Binder design against a surface-adhesin protein E-like domain

The target was a surface-adhesin protein E-like domain-containing protein from unclassified Betaproteobacteria, possibly just one domain of it.

Target sequence: MTEHCSRSTNALAHIAARFFAIFALVPFHAIADWQQIDQTESMVIYLDIDGITKISEDKRGVNNLIDFFIPQVAELNGKQITFQSFVREIEVDCRTYKQKTLRIIFFERTHASGQEVYRSEINSEWRDNPPTTGSGLLVDLACMPRSI

Starting minibinder: MKEEIIEEAQKVVDEIAKEYGDDPVKIFSEAKKALKPLFDELIELSPDEPLLVPFRVGKGGTFFFPVSKSKGDLEKTEKLFLEYMANI

Predicted structure:
Amino acid sequence: MTEHCSRSTNALAHIAARFFAIFALVPFHAIADWQQIDQTESMVIYLDIDGITKISEDKRGVNNLIDFFIPQVAELNGKQITFQSFVREIEVDCRTYKQKTLRIIFFERTHASGQEVYRSEINSEWRDNPPTTGSGLLVDLACMPRSI
Amino acid sequence: MKEEIIEEAQKVVDEIAKEYGDDPVKIFSEAKKALKPLFDELIELSPDEPLLVPFRVGKGGTFFFPVSKSKGDLEKTEKLFLEYMANI
């Protein structure tokens, strides 16, 4: 029953396999509900409050987005990148109220839109809150007793 | 010393930004060319220490220039950039 169809579907399976491989190689950007928590003269600061995750009893995952009002330019490893937003993927320790950045991803346009232009798994040290995490608001929200 | 050189470099960036307007890619490339003598001075002062120098551009823009003696130090300046962006 399927053997006759398998000859007819070899070309279709080949085409489908190519399409699946292409989709598997394209990174998905998480669709986040970014909530603005602060603004400076140069940037707007967001958290994905609904996307806060429980990693373990005392550990939470939080995504932080920074939008710049104008493009930023850097030369990295001999290549020039231009970006207008970046996302920090942050782990929070609710026992010590410290955080660390696990990954940072840079985007061409604001709101993590356009092409992803650079990423790195920096896995930083545990530290006190950087200024663009809402002066402790990120940690406070992540560690609130909620049904997350 | 380094602070005075960086302050002079910021003036050069300011002049180039006025000339090339709203084209950040062009401003960056022209600034890189014009800043080479000042970057060479920075390297002379700290030949074994790669630097990542941020310069203000317009209202709220920052351009990040790696300053190093050799191409082998480019990975070190990339690490400096990532630490900067993780800590702001």

All structures and effects on binding here are a computer model's estimates, presumably sensible but never measured.

1. P24F+F28L+K59V+M85I was predicted to diminish binding relative to the starting design. In the binder's third helix, Met85 had packed against the target's Phe68, Phe83, Phe86 and Phe106. The shorter, branched isoleucine gained Ile104 but lost the first two rings, perhaps for lack of reach. In the second helix, Leu28 gave up the target's Glu75, and Phe24 moved its contact from Pro71 to Ile70. No single swap could be blamed.

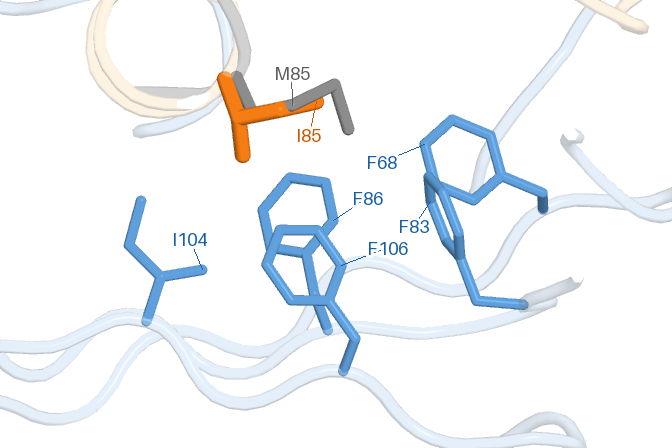
M85I near target Phe68, Phe83, Phe86 and Phe106, with the old side chain gray, the new one orange and target residues blue. These views use one predicted model apiece and draw its polar contacts as dashes; the text goes by what most predictions agree on, which may be fewer bonds.

2. P24L+F28Y+F63W+L82Y made a much poorer predicted binder than the start. Binder Leu82, in the third helix, had rested on the target's Phe106, Ser120 and Ile122. Tyrosine lost Phe106, possibly because a rigid ring fitted less well. Binder Tyr28 also lost target Glu75, while Leu24 kept Pro71 and Trp63 added Gln72.

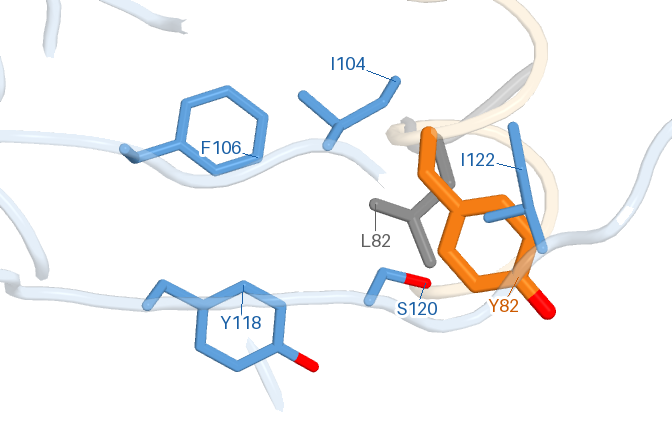
L82Y beside target Phe106, Ser120 and Ile122.

3. With F28Y+K59R+E78L+M85L, predicted affinity was far lower than at the start. The binder could not be placed reliably, so its new contacts were unknown. Leucine could not have kept the hydrogen bond from binder Glu78 to target Tyr118, but that was only one possible cause.

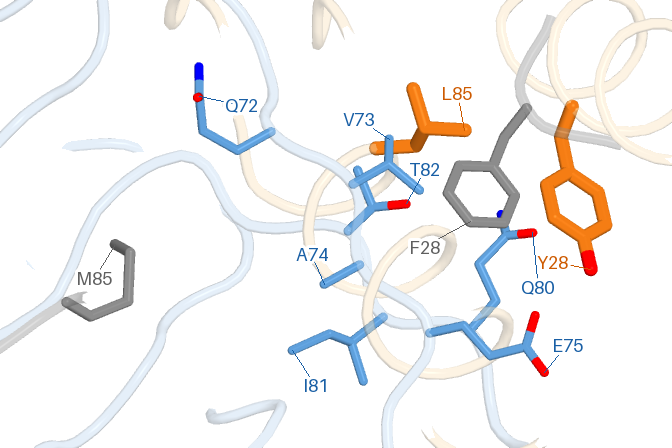
M85L and F28Y laid onto the earlier design's pose, with target Val73, Glu75 and Gln80 among the residues drawn.

4. P66K was predicted to be severely damaging relative to the start. Pro66, in the binder's second strand, had packed on target Glu75. Lysine might have paired with that acid, but found no stable partner. The binder shifted, its Phe28 leaving the target's Val73, Glu75 and Gln80, and its Asp22 forming hydrogen bonds to Thr40, Glu41 and Ser42. Proline's ring may have been holding the strand in shape.

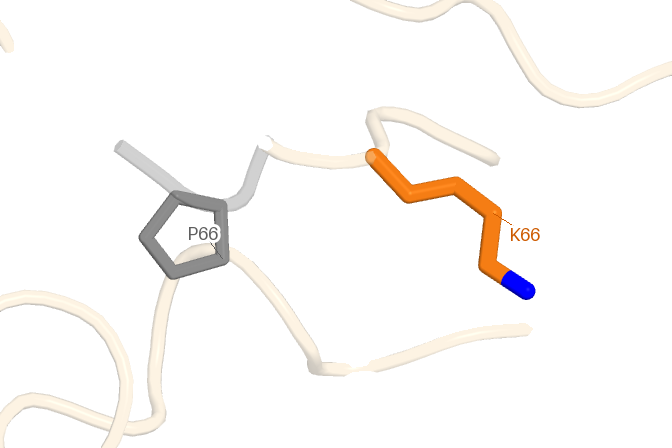
P66K, with the old binder laid onto the new pose and no target residue near enough to draw.

5. P24K+S29E+K69A+L74D was predicted to boost binding over the start and became the best design so far. In the binder's third helix, Asp74 packed on target Asn77 as leucine had, and a polar side chain may have suited that polar loop. Binder Lys24 traded packing on target Pro71 for glancing contact with Ile70 and Val73, Glu29 grazed Gln80, and Ala69 had no lasting contact. These small differences did not explain the gain.

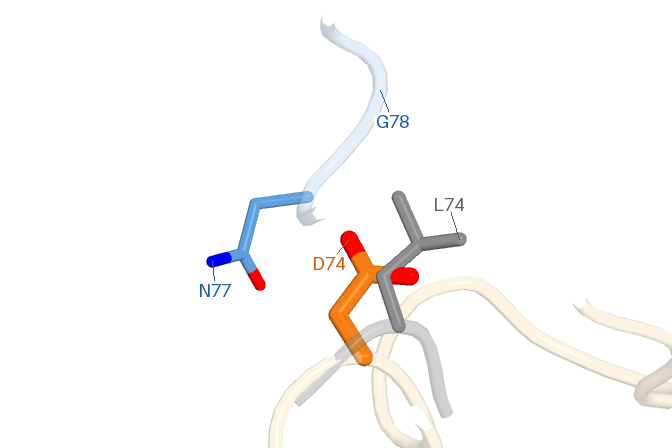
L74D next to target Asn77 and Gly78.

6. V25M+F28W+F81L+I88L was a poorer predicted binder than design 5. Phe81, in the binder's third helix, had covered the target's Ala74, Leu76, Phe83 and Phe106, but leucine reached neither aromatic ring. That loss may have outweighed new packing by binder Met25 on target Gln80 and by the terminal Leu88 on Phe68. Binder Trp28 kept its predecessor's partners.

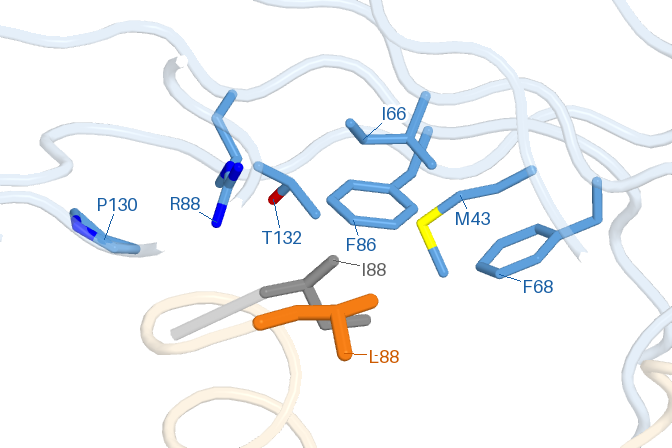
I88L among target Met43, Phe68, Phe86, Arg88 and Thr132.

7. Predicted affinity was much lower for K59H+D74T+F81Y+I88V than for design 5. Binder Tyr81 lost target Phe83, Val88 lost Phe86, and Thr74 no longer held Asn77. The backbone hydrogen bonds from the binder's Thr62 and Phe64 to target Val73 also disappeared. These had paired a strand from each protein, so the trouble seemed to extend beyond the swapped positions.

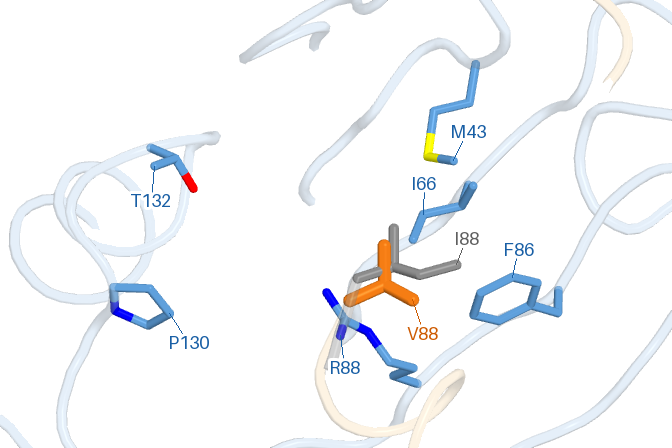
I88V near target Met43, Phe86 and Arg88.

8. V25A was predicted to be tolerated, roughly matching design 5, and was not kept. Valine and alanine at this spot in the binder's second helix both only skimmed target Gln80, so trimming the side chain presumably removed little useful packing.

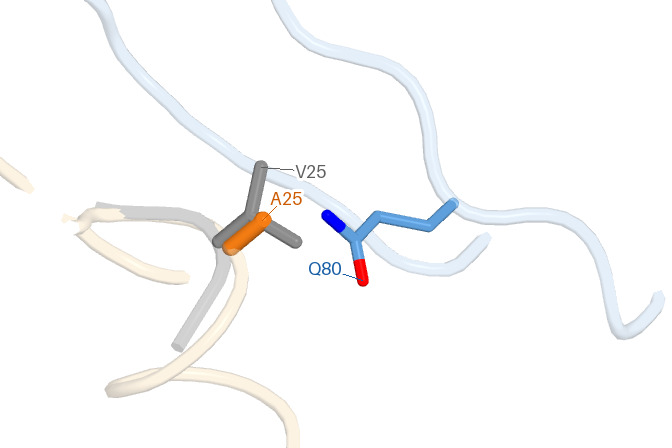
V25A beside target Gln80.

9. F63L was predicted to be advantageous and replaced design 5 as the best design so far. Leucine, in the binder's second strand, packed on target Val73 as phenylalanine had, and the neighboring Thr62 gained a hydrogen bond to target Gln72. The smaller hydrophobic side chain may have let the paired strands settle together more comfortably.

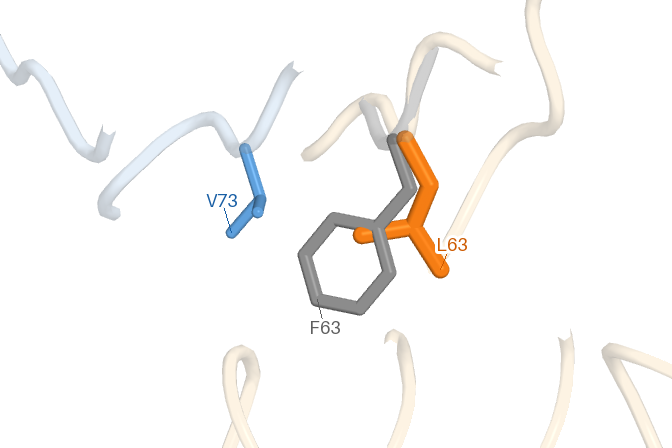
F63L against target Val73.

10. V57M+M85W+A86L+N87Y was predicted to diminish binding sharply relative to design 9. Binder Trp85 kept all four target phenylalanines and added Ile104. Leu86 packed on the target's Thr101, Ile122, Ser124 and Arg127, but lost alanine's backbone hydrogen bonds to Arg88 and Arg127. Binder Leu82 also left target Phe106, and Ile88 left Phe86 and Arg88. The added bulk may have displaced the end of the helix.

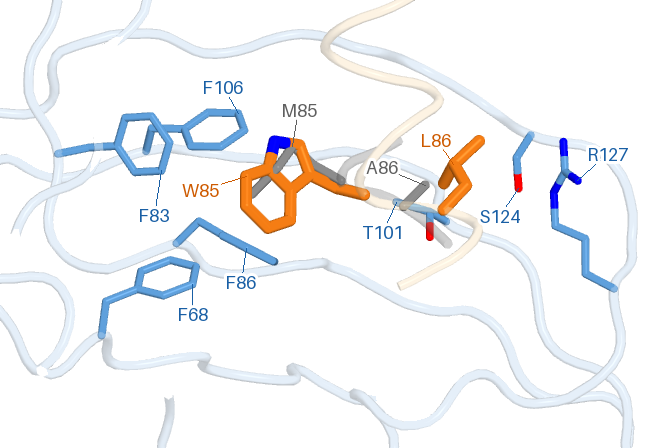
M85W and A86L with target Phe68, Phe83, Phe86, Phe106 and Arg127.

11. For E29N+F64L+A86E+I88Y, predicted affinity was lower than for design 9. Binder Glu86 gained a salt bridge to target Arg127 and a hydrogen bond to Thr101, Asn29 bonded to Gln80, and Leu64 preserved the strand pairing. Tyr88 added target Met43 and Phe68 but lost its bond to Thr132. Meanwhile, binder Met85 and Asn87 lost hydrogen bonds to target Arg88 and Arg127 respectively, and Leu82 left Phe106. The new contacts apparently did not compensate.

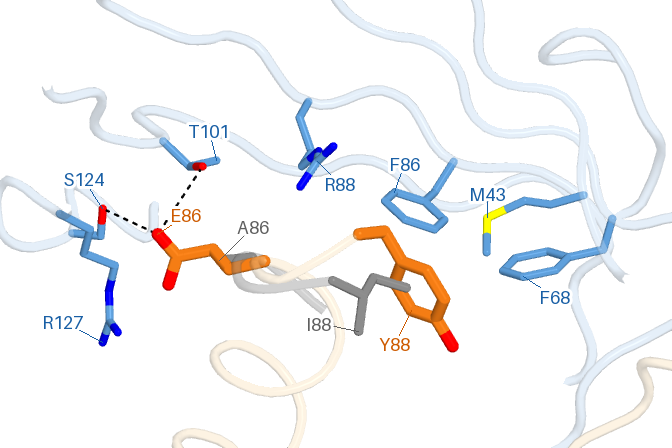
I88Y and A86E near target Met43, Phe68, Phe86, Thr101 and Arg127.

12. F81I alone gave a far poorer predicted binder than design 9. Isoleucine retained only target Leu76, losing Ala74, Phe83 and Phe106, and binder Met85 slipped off target Phe68. Together with the reduced packing of leucine and tyrosine here, this suggested that the pocket suited a flat, wholly nonpolar ring.

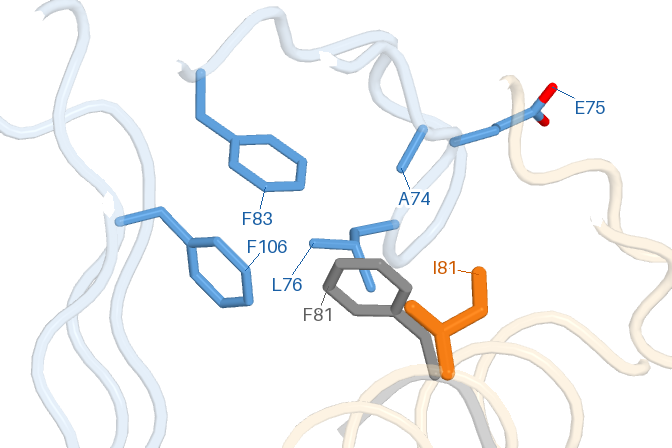
F81I among target Ala74, Leu76, Phe83 and Phe106.

13. E75Q+E83Y+M85T+A86G was predicted to be highly damaging compared with design 9. No dependable binding position emerged, leaving the cause uncertain. The swaps removed the charge that paired binder Glu83 with target Arg127, replaced the long Met85 with a short polar residue, and put a potentially destabilizing glycine in the third helix.

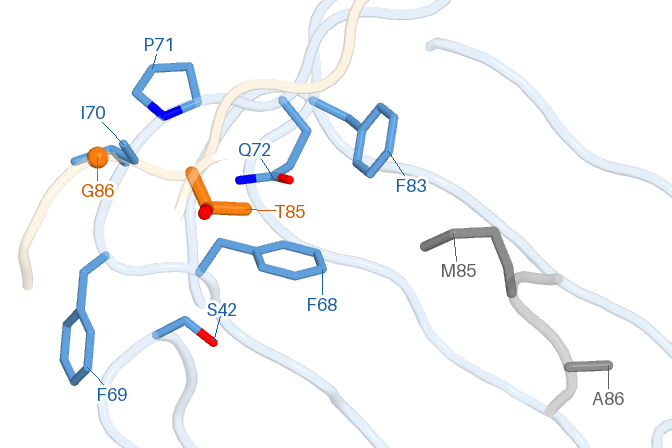
M85T and A86G laid onto the earlier design's pose, with target Phe68, Ile70, Pro71 and Phe83 among the residues drawn.

14. K24P left predicted affinity essentially level with design 9 and was not carried forward. Restoring the binder's original proline brought back packing on target Pro71 in place of lysine's fleeting contacts. This hinted that the gain in design 5 had come from its other swaps.

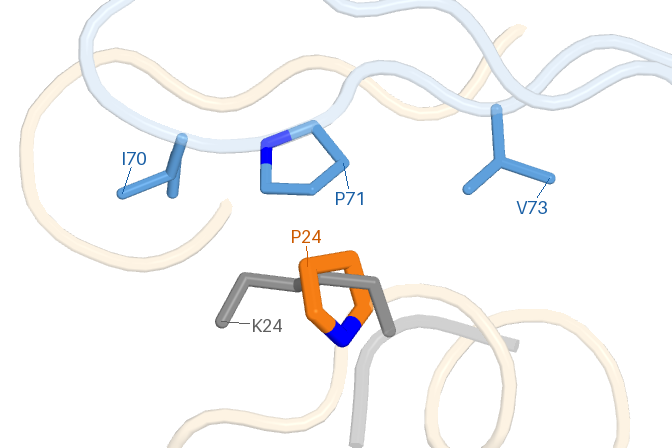
K24P beside target Ile70, Pro71 and Val73.

15. K59W was predicted to be neutral relative to design 9 and was not adopted. From a binder loop, lysine had brushed the target's Glu41 and Ile70, and tryptophan brushed only Ile70. The large ring apparently found nowhere to bury itself.

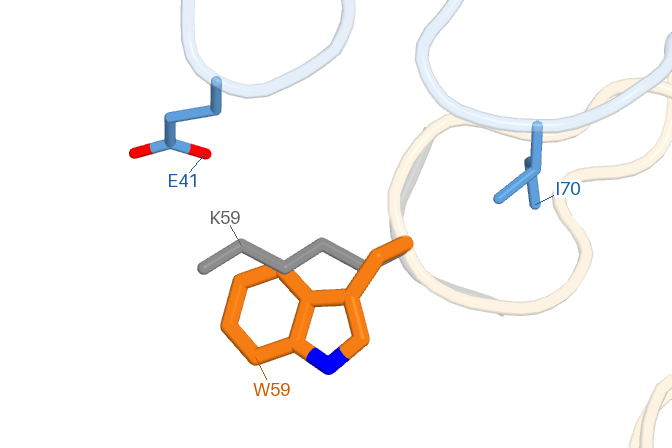
K59W near target Glu41 and Ile70.

16. P66E was predicted to diminish binding greatly relative to design 9. The binder's new glutamate packed on target Glu75 and Leu76 and hydrogen-bonded to the Asn77 backbone, but placed a negative charge beside that of Glu75. Repulsion may have contributed. Since lysine had also fared badly here, losing proline itself was the likelier shared cause.

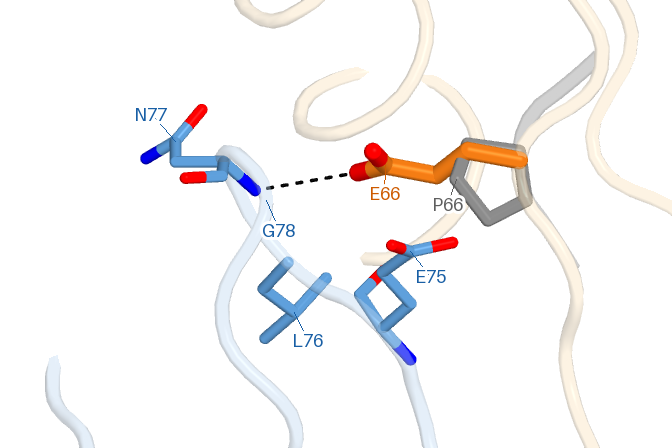
P66E next to target Glu75, Leu76 and Asn77.

Design 9 was the best overall. It carried P24K+S29E+F63L+K69A+L74D and was a far better predicted binder than the start, with a confidently modelled interface.

Final sequence: MKEEIIEEAQKVVDEIAKEYGDDKVKIFEEAKKALKPLFDELIELSPDEPLLVPFRVGKGGTLFFPVSASKGDDEKTEKLFLEYMANI

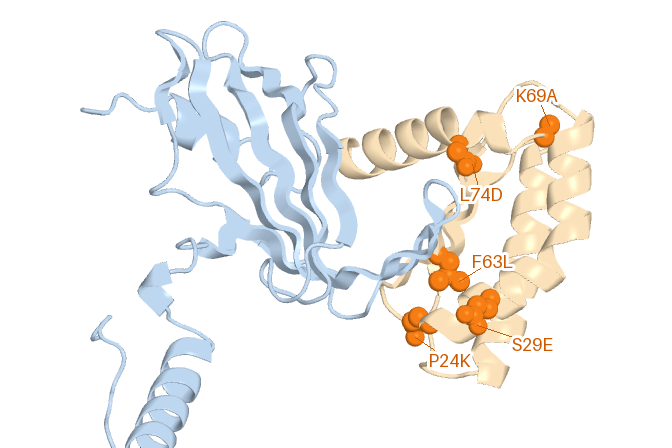
The final complex, with the target pale blue, the binder pale orange and side chains that differ from the start as orange spheres.

The predictions favored a binder strand paired with target Val73 and Glu75 through the backbones of Thr62 and Phe64, with leucine preferred to phenylalanine at binder position 63 and proline kept at 66. Alongside it, binder Phe28 packed on that target strand and Lys32 formed a salt bridge with Glu75.

On the target's aromatic patch of Phe68, Phe83, Phe86 and Phe106, the predictions favored phenylalanine at binder position 81. Leu82, the flexible Met85, the small Ala86 and Ile88 also appeared worth keeping, although they were changed only in combinations. Polar binder residues lined the edge, with Asp74 at target Asn77, Glu78 at Tyr118, and Glu83 and Asn87 at Arg127. Binder positions 24, 25 and 59 accepted the single swaps tried. The predictions argued against charges at 66, aliphatic side chains at 81, and added bulk near the binder's end that cost hydrogen bonds to the target's Arg88 and Arg127.